The target was GDP-mannose 4,6-dehydratase.

Target sequence: MFQDVLELGNLNAERDWGFAGDYVRAMWQMLQQEQPDDYVIATGEKHTVREFTTLAFAHVDIHIQWVGEGLNEVGVDSSTGIVRVRVEPRYFRPAEVDLLVGDSSKARAQFNWEPSCSFQQLVQMMMDADLQSVSSER

Starting minibinder sequence: RVKKSVRFEIADEFYKRYGYPVDFMEVRRYPDDDDDDDLVLEVEFPGDDDDDDLDFSVGKKLKFVIRR

A model of the two together, with the target as the first chain:
């Protein structure tokens, strides 16, 4: 039985994660503009580390139930009772993790850029790529 | 009128360095230089990368020099 436990820092940390392909498209659109300018490229949505982790495990049919709080919070496979996720105190940063959400309204207004990839799709694509990389090695 | 092939060149470098999920970014396009045909983008991912296992690109900086 596989017994590695994923150790993470702060499950409540929030990030504005986007799809790299959408962001590359924005950079290409910036190069099409007649006037050089600077832009923030972002989805404008924030999601917690807990949300990301929940979706990533769900992609491989592990359905996480979160139990406890703070440094004692664990993610448990609801079908087996096996602990899959644990908070590692050395990685935990309770105070300074906020406000990392971008405002891409300038790009949206100037060259009609919008993200095309949802958060769920982004996590699915990441998980698919990681699994395929392992498979193509053997 | 930047060619579509430049988009694929940027995608290759961006994907190799950061993968599929990335943090939001600030992108600067430098003013055009009369002495060369290069277009310059500078990408920066704001934030501190020392405390979160899902900091895919936070705190990193990359410059693209693109030949017209």
């Amino acid at each position: 039985m596989f017994q590695d436990v994923l150790e993470l820092g702060n499950l409540n940390a929030e990030r504005d994660w986007g799809f790299a392909g959408d962001y590359v498209r924005a950079m290409w659109q910036m190069l099409q503009q007649e006037q050089p300018d600077d832009y923030v490229i972002a989805t404008g949505e924030k999601h917690t580390v807990r949300e990301f982790t929940t979706l990533a495990f769900a992609h491989v049919d592990i359905h996480i139930q979160w139990v406890g709080e703070g440094l004692n919070e664990v993610g448990v496979d609801s079908s087996t009772g096996i602990v899959r996720v644990r908070v590692e105190p050395r990685y935990f940063r309770p105070a300074e993790v906020d406000l990392l959400v971008g405002d891409s309204s300038k790009a949206r207004a100037q060259f009609n850029w919008e993200p095309s990839c949802s958060f769920q799709q982004l996590v699915q694509m990441m998980m698919d790529a990681d699994l395929q990389s392992v498979s193509s090695e053997r | 009128r930047v060619k579509k092939s430049v988009r694929f060149e940027i995608a290759d470098e961006f994907y190799k360095r950061y993968g599929y999920p990335v943090d939001f970014m600030e992108v600067r396009r430098y003013p055009d230089d009369d002495d060369d045909d290069d277009l310059v983008l500078e990408v920066e991912f704001p934030g501190d990368d020392d405390d979160d296992d899902l900091d895919f690109s936070v705190g990193k900086k990359l410059k693209f020099v693109i030949r017209r």

Every structure here was predicted, and every binding outcome was computed from those models rather than measured.

In the presence of V27->M, predicted binding to the target appeared diminished. In the binder's second strand, valine had rested against target M27 and M30 while pairing its backbone with target Y39. Methionine kept all this and also reached target A26 and I41, so the longer side chain may have crowded a site that valine already filled. The starting design remained the current lead.

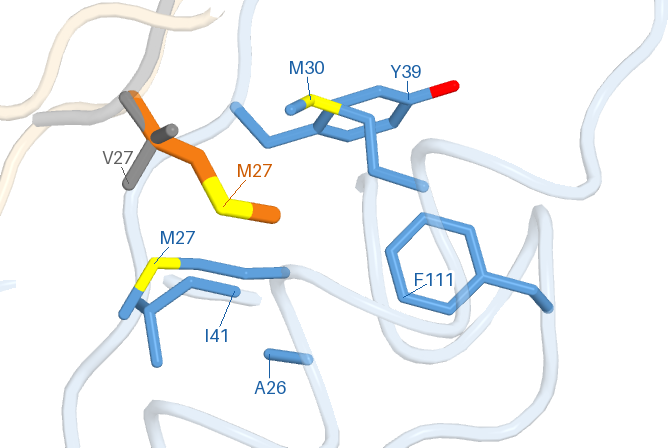
V27->M, with the old side chain in gray, the new one in orange, and target A26, M27, M30, Y39 and I41 in blue. In every panel, a dashed line is a polar contact in that particular model; some don't hold up in repeat predictions, and the text doesn't count them.

With F14->R/E26->R, the binder's modelled hold on the target loosened greatly. F14, in the binder's helix, had covered target A20, V24 and M27, whereas E26 in the second strand only grazed the target. This design could not be placed reliably, so its contacts were unknown. Putting a charge on a nonpolar patch seemed the likelier cause, though neither replacement was tested alone.

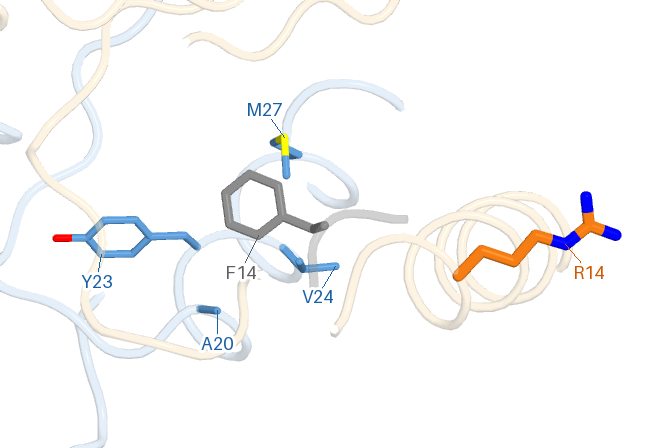
F14->R, with the variant laid onto the earlier pose, beside target A20, Y23, V24 and M27.

Under D52->F, the interface was predicted to become weaker. The binder's loop aspartate had no steady partner, and phenylalanine found target G9 and A13. Those added contacts did not explain the decline.

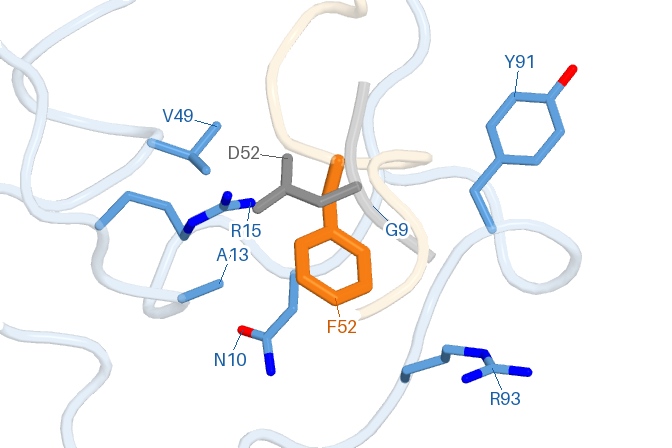
D52->F near target G9, N10, A13 and R15.

As for F24->E/D52->L, the design was expected to bind far more loosely, and it gave no trustworthy pose. Binder F24, in a loop, had lain against target D16, A42, L100, V101 and G102, with a backbone hydrogen bond to D16. Glutamate would remove that aromatic cover and put negative charge near an aspartate, a plausible cause, though the accompanying leucine could also have contributed.

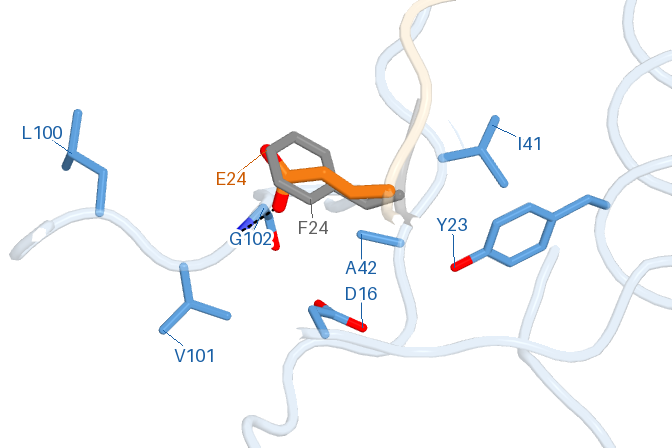
F24->E among target D16, A42, L100, V101 and G102.

When Y20->R went ahead, the current lead was roughly matched in predicted binding, and was kept. The binder's loop tyrosine had touched target M125 and A129 and formed a backbone hydrogen bond with target A20. Arginine only brushed target G18 and L122. Binder P21 gained contact with target F52, which perhaps offset the losses.

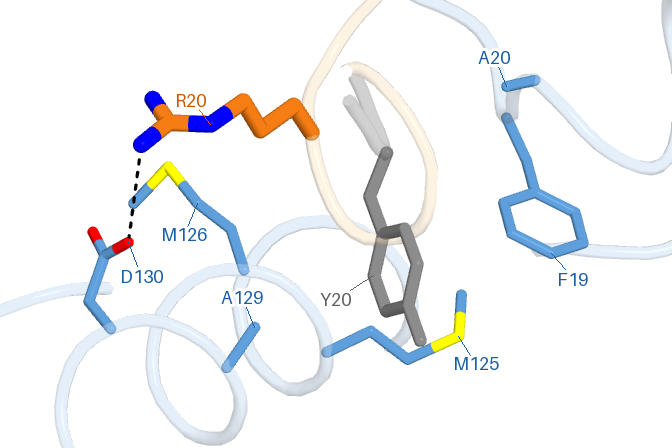
Y20->R near target F19, A20, M125 and A129.

Once L41->F was made, the computed interaction was severely undermined. Leucine in the binder's third strand had met target M27 and L31, and phenylalanine met both plus M30. Since the site stayed hydrophobic, the size or rigidity of the ring was the likelier problem.

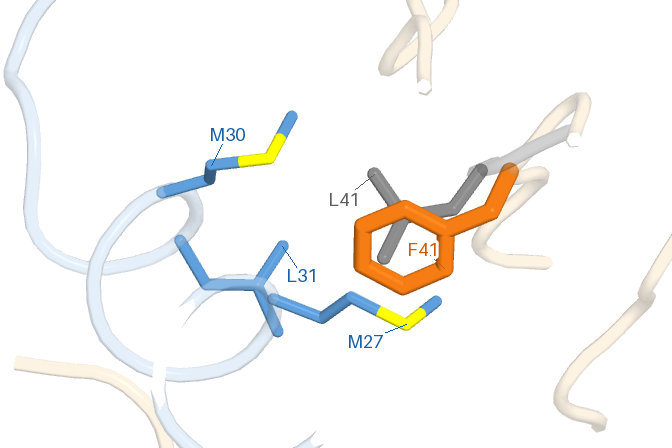
L41->F against target M27, M30 and L31.

In the presence of D32->W, modelled binding appeared reduced. The binder's loop aspartate had skimmed target P36, and tryptophan found no lasting partner. Nearby, binder R29 lost its backbone pairing with target D37, suggesting that the bulky replacement disturbed the end of the second strand.

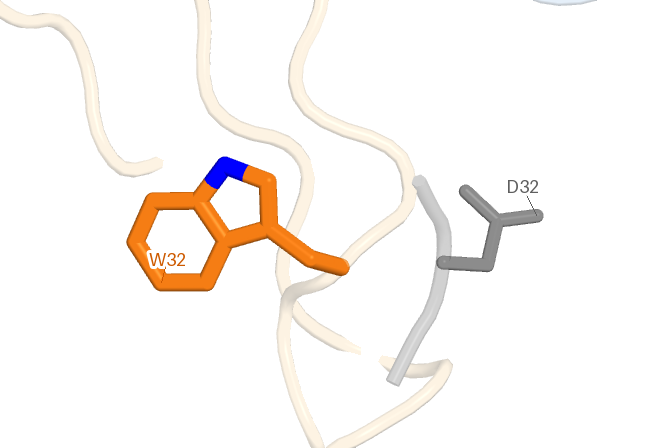
D32->W, with the old binder laid onto the new pose and no target residue close enough to draw.

With R29->V, the predicted hold was essentially unchanged, and the current lead stayed. Arginine in the binder's second strand had hydrogen bonded to the backbone of target M30 and Q33. Valine gave up those bonds but still lay against target M30, L31 and P36 and kept the backbone pairing with D37. The charged tip therefore seemed dispensable.

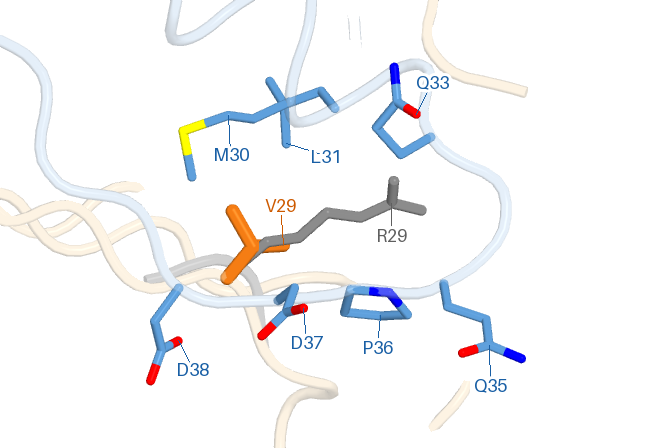
R29->V beside target M30, L31, Q33, P36 and D37.

Under R29->N, the modelled interface became weaker. Asparagine still touched target M30 and P36, but it lost both the contact with target L31 and the backbone pairing with target D37. Valine had preserved these two, which suggested that nonpolar contact and strand geometry mattered most here. Asparagine is generally a much poorer strand former than valine.

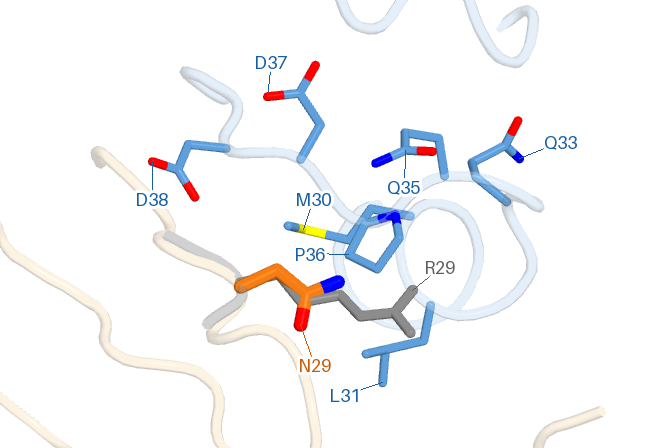
R29->N beside target M30, L31, P36, D37 and D38.

As for M25->L, the design was predicted to bind more loosely. Methionine in the binder's second strand had reached target Y23, M27 and I41. Leucine kept the backbone bond to target I41, but its side chain met only Y23. Although similarly hydrophobic, its shorter, branched shape apparently could not fill the same space.

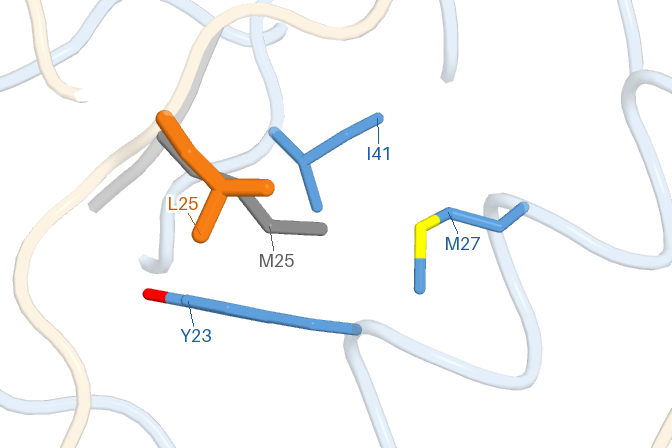
M25->L against target Y23, M27 and I41.

When K3->W/K4->Y went ahead, the current lead remained by far the better predicted binder. Just before the binder's helix, W3 kept a backbone hydrogen bond to target W28 and added contact with Q32. Within the helix, Y4 hardly reached target W28, on which lysine had rested. Binder V2 also left target L31, and binder Y20 lost its bond to target A20. The cost could not be assigned to either replacement alone.

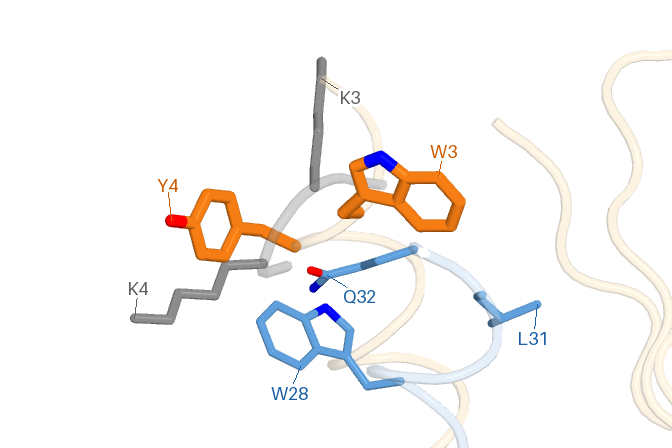
K3->W/K4->Y near target W28, L31 and Q32.

Once P21->M was made, the predicted interaction was strengthened, and this design became the current lead. Proline in the binder's first strand had touched target L122 and M126. Methionine retained both and extended to target W17 and F52. Its flexible, sulfur-containing side chain suits aromatic neighbors, and it probably filled hydrophobic space that the compact proline ring had left open.

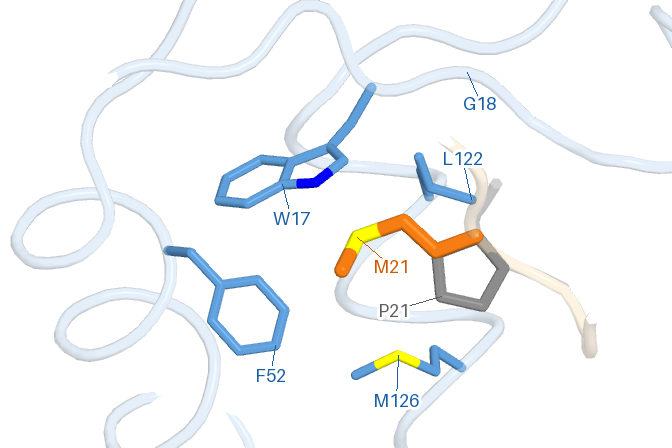
P21->M among target W17, F52, L122 and M126.

In the presence of K4->L/D23->N, computed binding appeared enhanced, and both replacements joined M21 in the current lead. Lysine in the binder's helix had by then only grazed target W28, whereas leucine settled against it. In the first strand, asparagine, like aspartate before it, only brushed target R15, D16, W17 and Y23. Better cover of the tryptophan or less repulsion from target D16 might have helped, but the two effects were not separated.

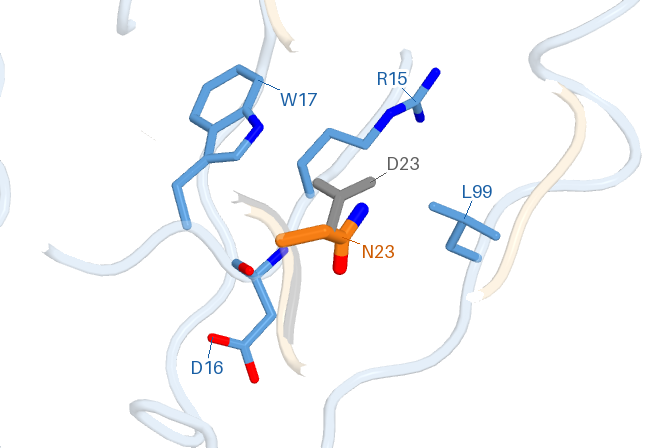
D23->N near target R15, D16, W17 and L99.

With R7->K/R29->K, the modelled hold loosened sharply. In the binder's helix, K7 kept target W28 but lost contact with the like-charged target R25. In the second strand, K29 gained side-chain contact with target M30 but lost L31, along with hydrogen bonds to target M30 and D38. Both replacements conserved charge, so shape or hydrogen bonding probably accounted for the decline, at one site or both.

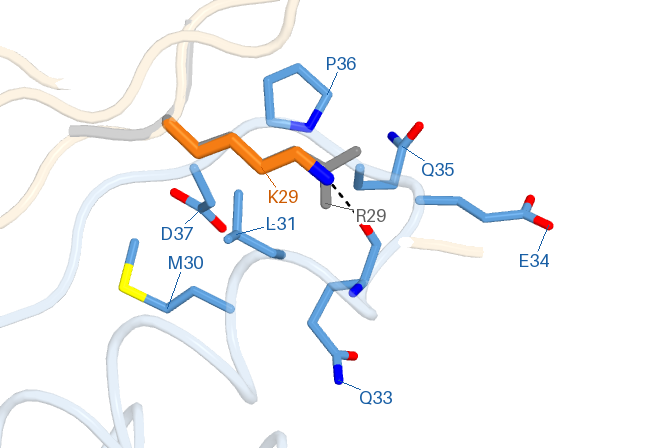
R29->K beside target M30, L31, Q33, P36 and D37.

Under R28->T/L54->F, the interface was expected to weaken. Threonine in the binder's second strand still touched target D38 but could not reproduce arginine's salt bridge to it. Phenylalanine in the binder's loop met the same target residues as leucine, namely L8, V49 and F52. Binder R29 also lost its pairing with target D37. The missing polar bonds offered one explanation, though a poorly fitting ring could not be excluded.

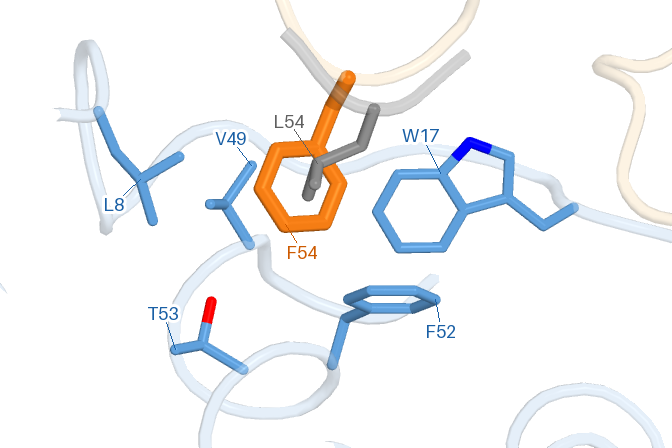
L54->F against target L8, W17, V49 and F52.

As for V43->A/L54->M, the design was computed to bind much more loosely. Valine in the binder's third strand had pressed on target M27, which alanine scarcely reached. The loop methionine kept none of leucine's contacts with target L8, V49 and F52. Two hydrophobic sites were thus weakened together, and their separate costs remained unknown.

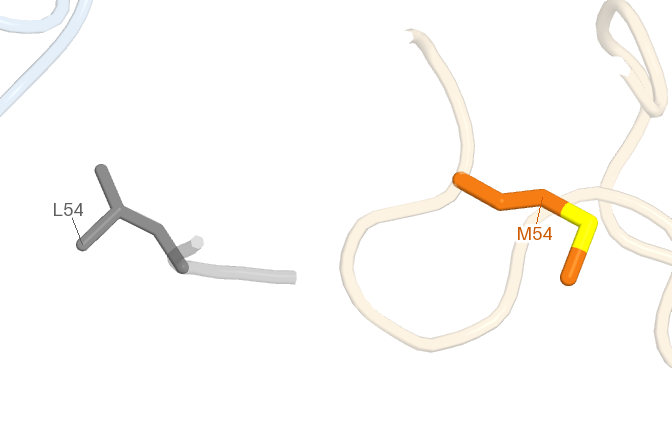
L54->M, with the old binder laid onto the new pose and no target residue near enough to draw.

When L4->Q went ahead, the current lead was about matched as a predicted binder, so leucine was retained. Glutamine in the binder's helix lay against target W28 as leucine had. This suggested that the position did not need a strictly hydrophobic side chain to make that contact.

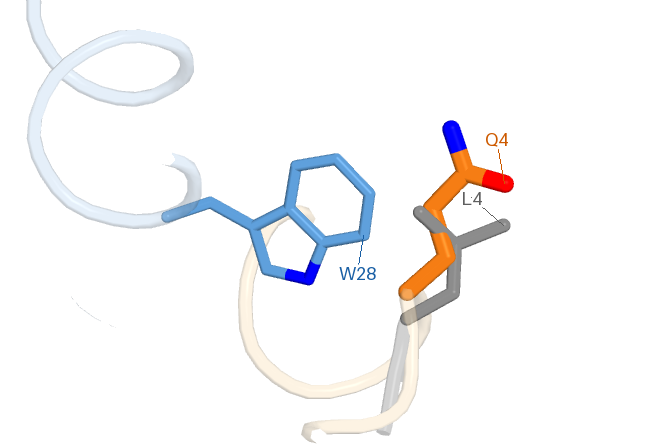
L4->Q beside target W28.

Once V22->T/D55->N was introduced, the modelled interaction was undermined. Threonine in the binder's first strand preserved the backbone bond to target G18 but lost valine's contacts with target A20 and Y23, perhaps because a hydroxyl suited that spot less than a methyl. In the binder's loop, asparagine lost aspartate's hydrogen bond and contact with target W17. Binder Y20 also left target F19, M125 and M126. Either replacement could have been responsible.

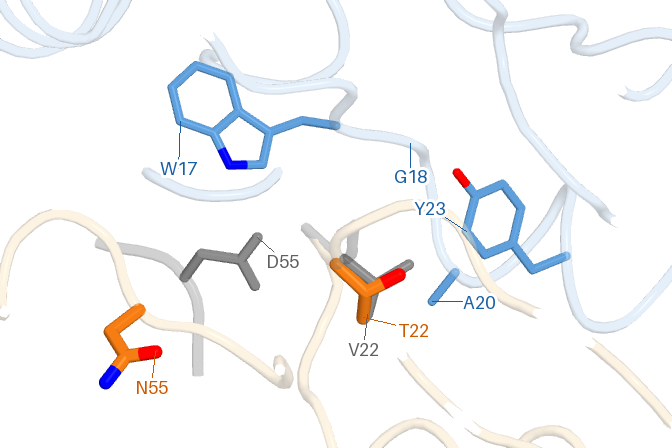
V22->T/D55->N near target W17, G18, A20 and Y23.

In the presence of M25->F, predicted binding appeared greatly diminished. Phenylalanine in the binder's second strand kept methionine's partners, target Y23, M27 and I41, and its backbone bond. However, neighboring binder V27 lost target M27, and binder V2 and D55 each lost a hydrogen bond. The rigid ring may have displaced its surroundings where methionine could bend to fit.

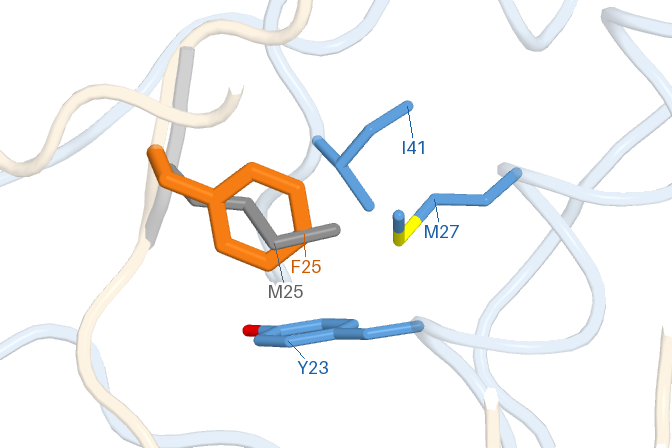
M25->F against target Y23, M27 and I41.

The best design overall carried K4->L/P21->M/D23->N and was predicted to bind far better than the starting design, with a confidently modelled interface.

Final sequence: RVKLSVRFEIADEFYKRYGYMVNFMEVRRYPDDDDDDDLVLEVEFPGDDDDDDLDFSVGKKLKFVIRR

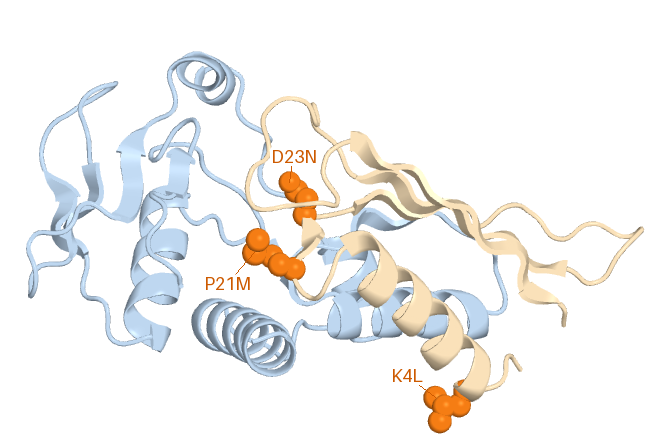
The whole final complex, with the target in pale blue, the binder in pale orange and the side chains that differ from the start as orange spheres.

Taken together, the predictions favored a binder that paired its backbone with the target and surrounded those bonds with closely fitted nonpolar side chains. Binder Y20, V22 and F24 bonded to target A20, G18 and D16, while binder M25, V27 and R29 paired with target I41, Y39 and D37. The models preferred flexible methionine at binder positions 21 and 25, compact valine at 27 and leucine at 41. Less directly, paired replacements supported keeping the binder's aromatic F14 and F24, its aliphatic V22, V43 and L54, and R28 opposite target D38. Binder position 4 tolerated glutamine, 20 tolerated arginine, and 29 tolerated valine, which preserved its contact with target L31 and its backbone pairing.

The predictions disfavored extra bulk at binder positions 25, 27 and 41, all around target M27, as well as a shorter reach at 25, asparagine at 29 and aromatic rings at loop positions 32 and 52. They also argued, less cleanly, against charges at binder positions 14 and 24. Added contact alone was a poor guide, and the one gain traced to a single replacement came from extending a flexible side chain toward target W17 and F52 while keeping its existing partners.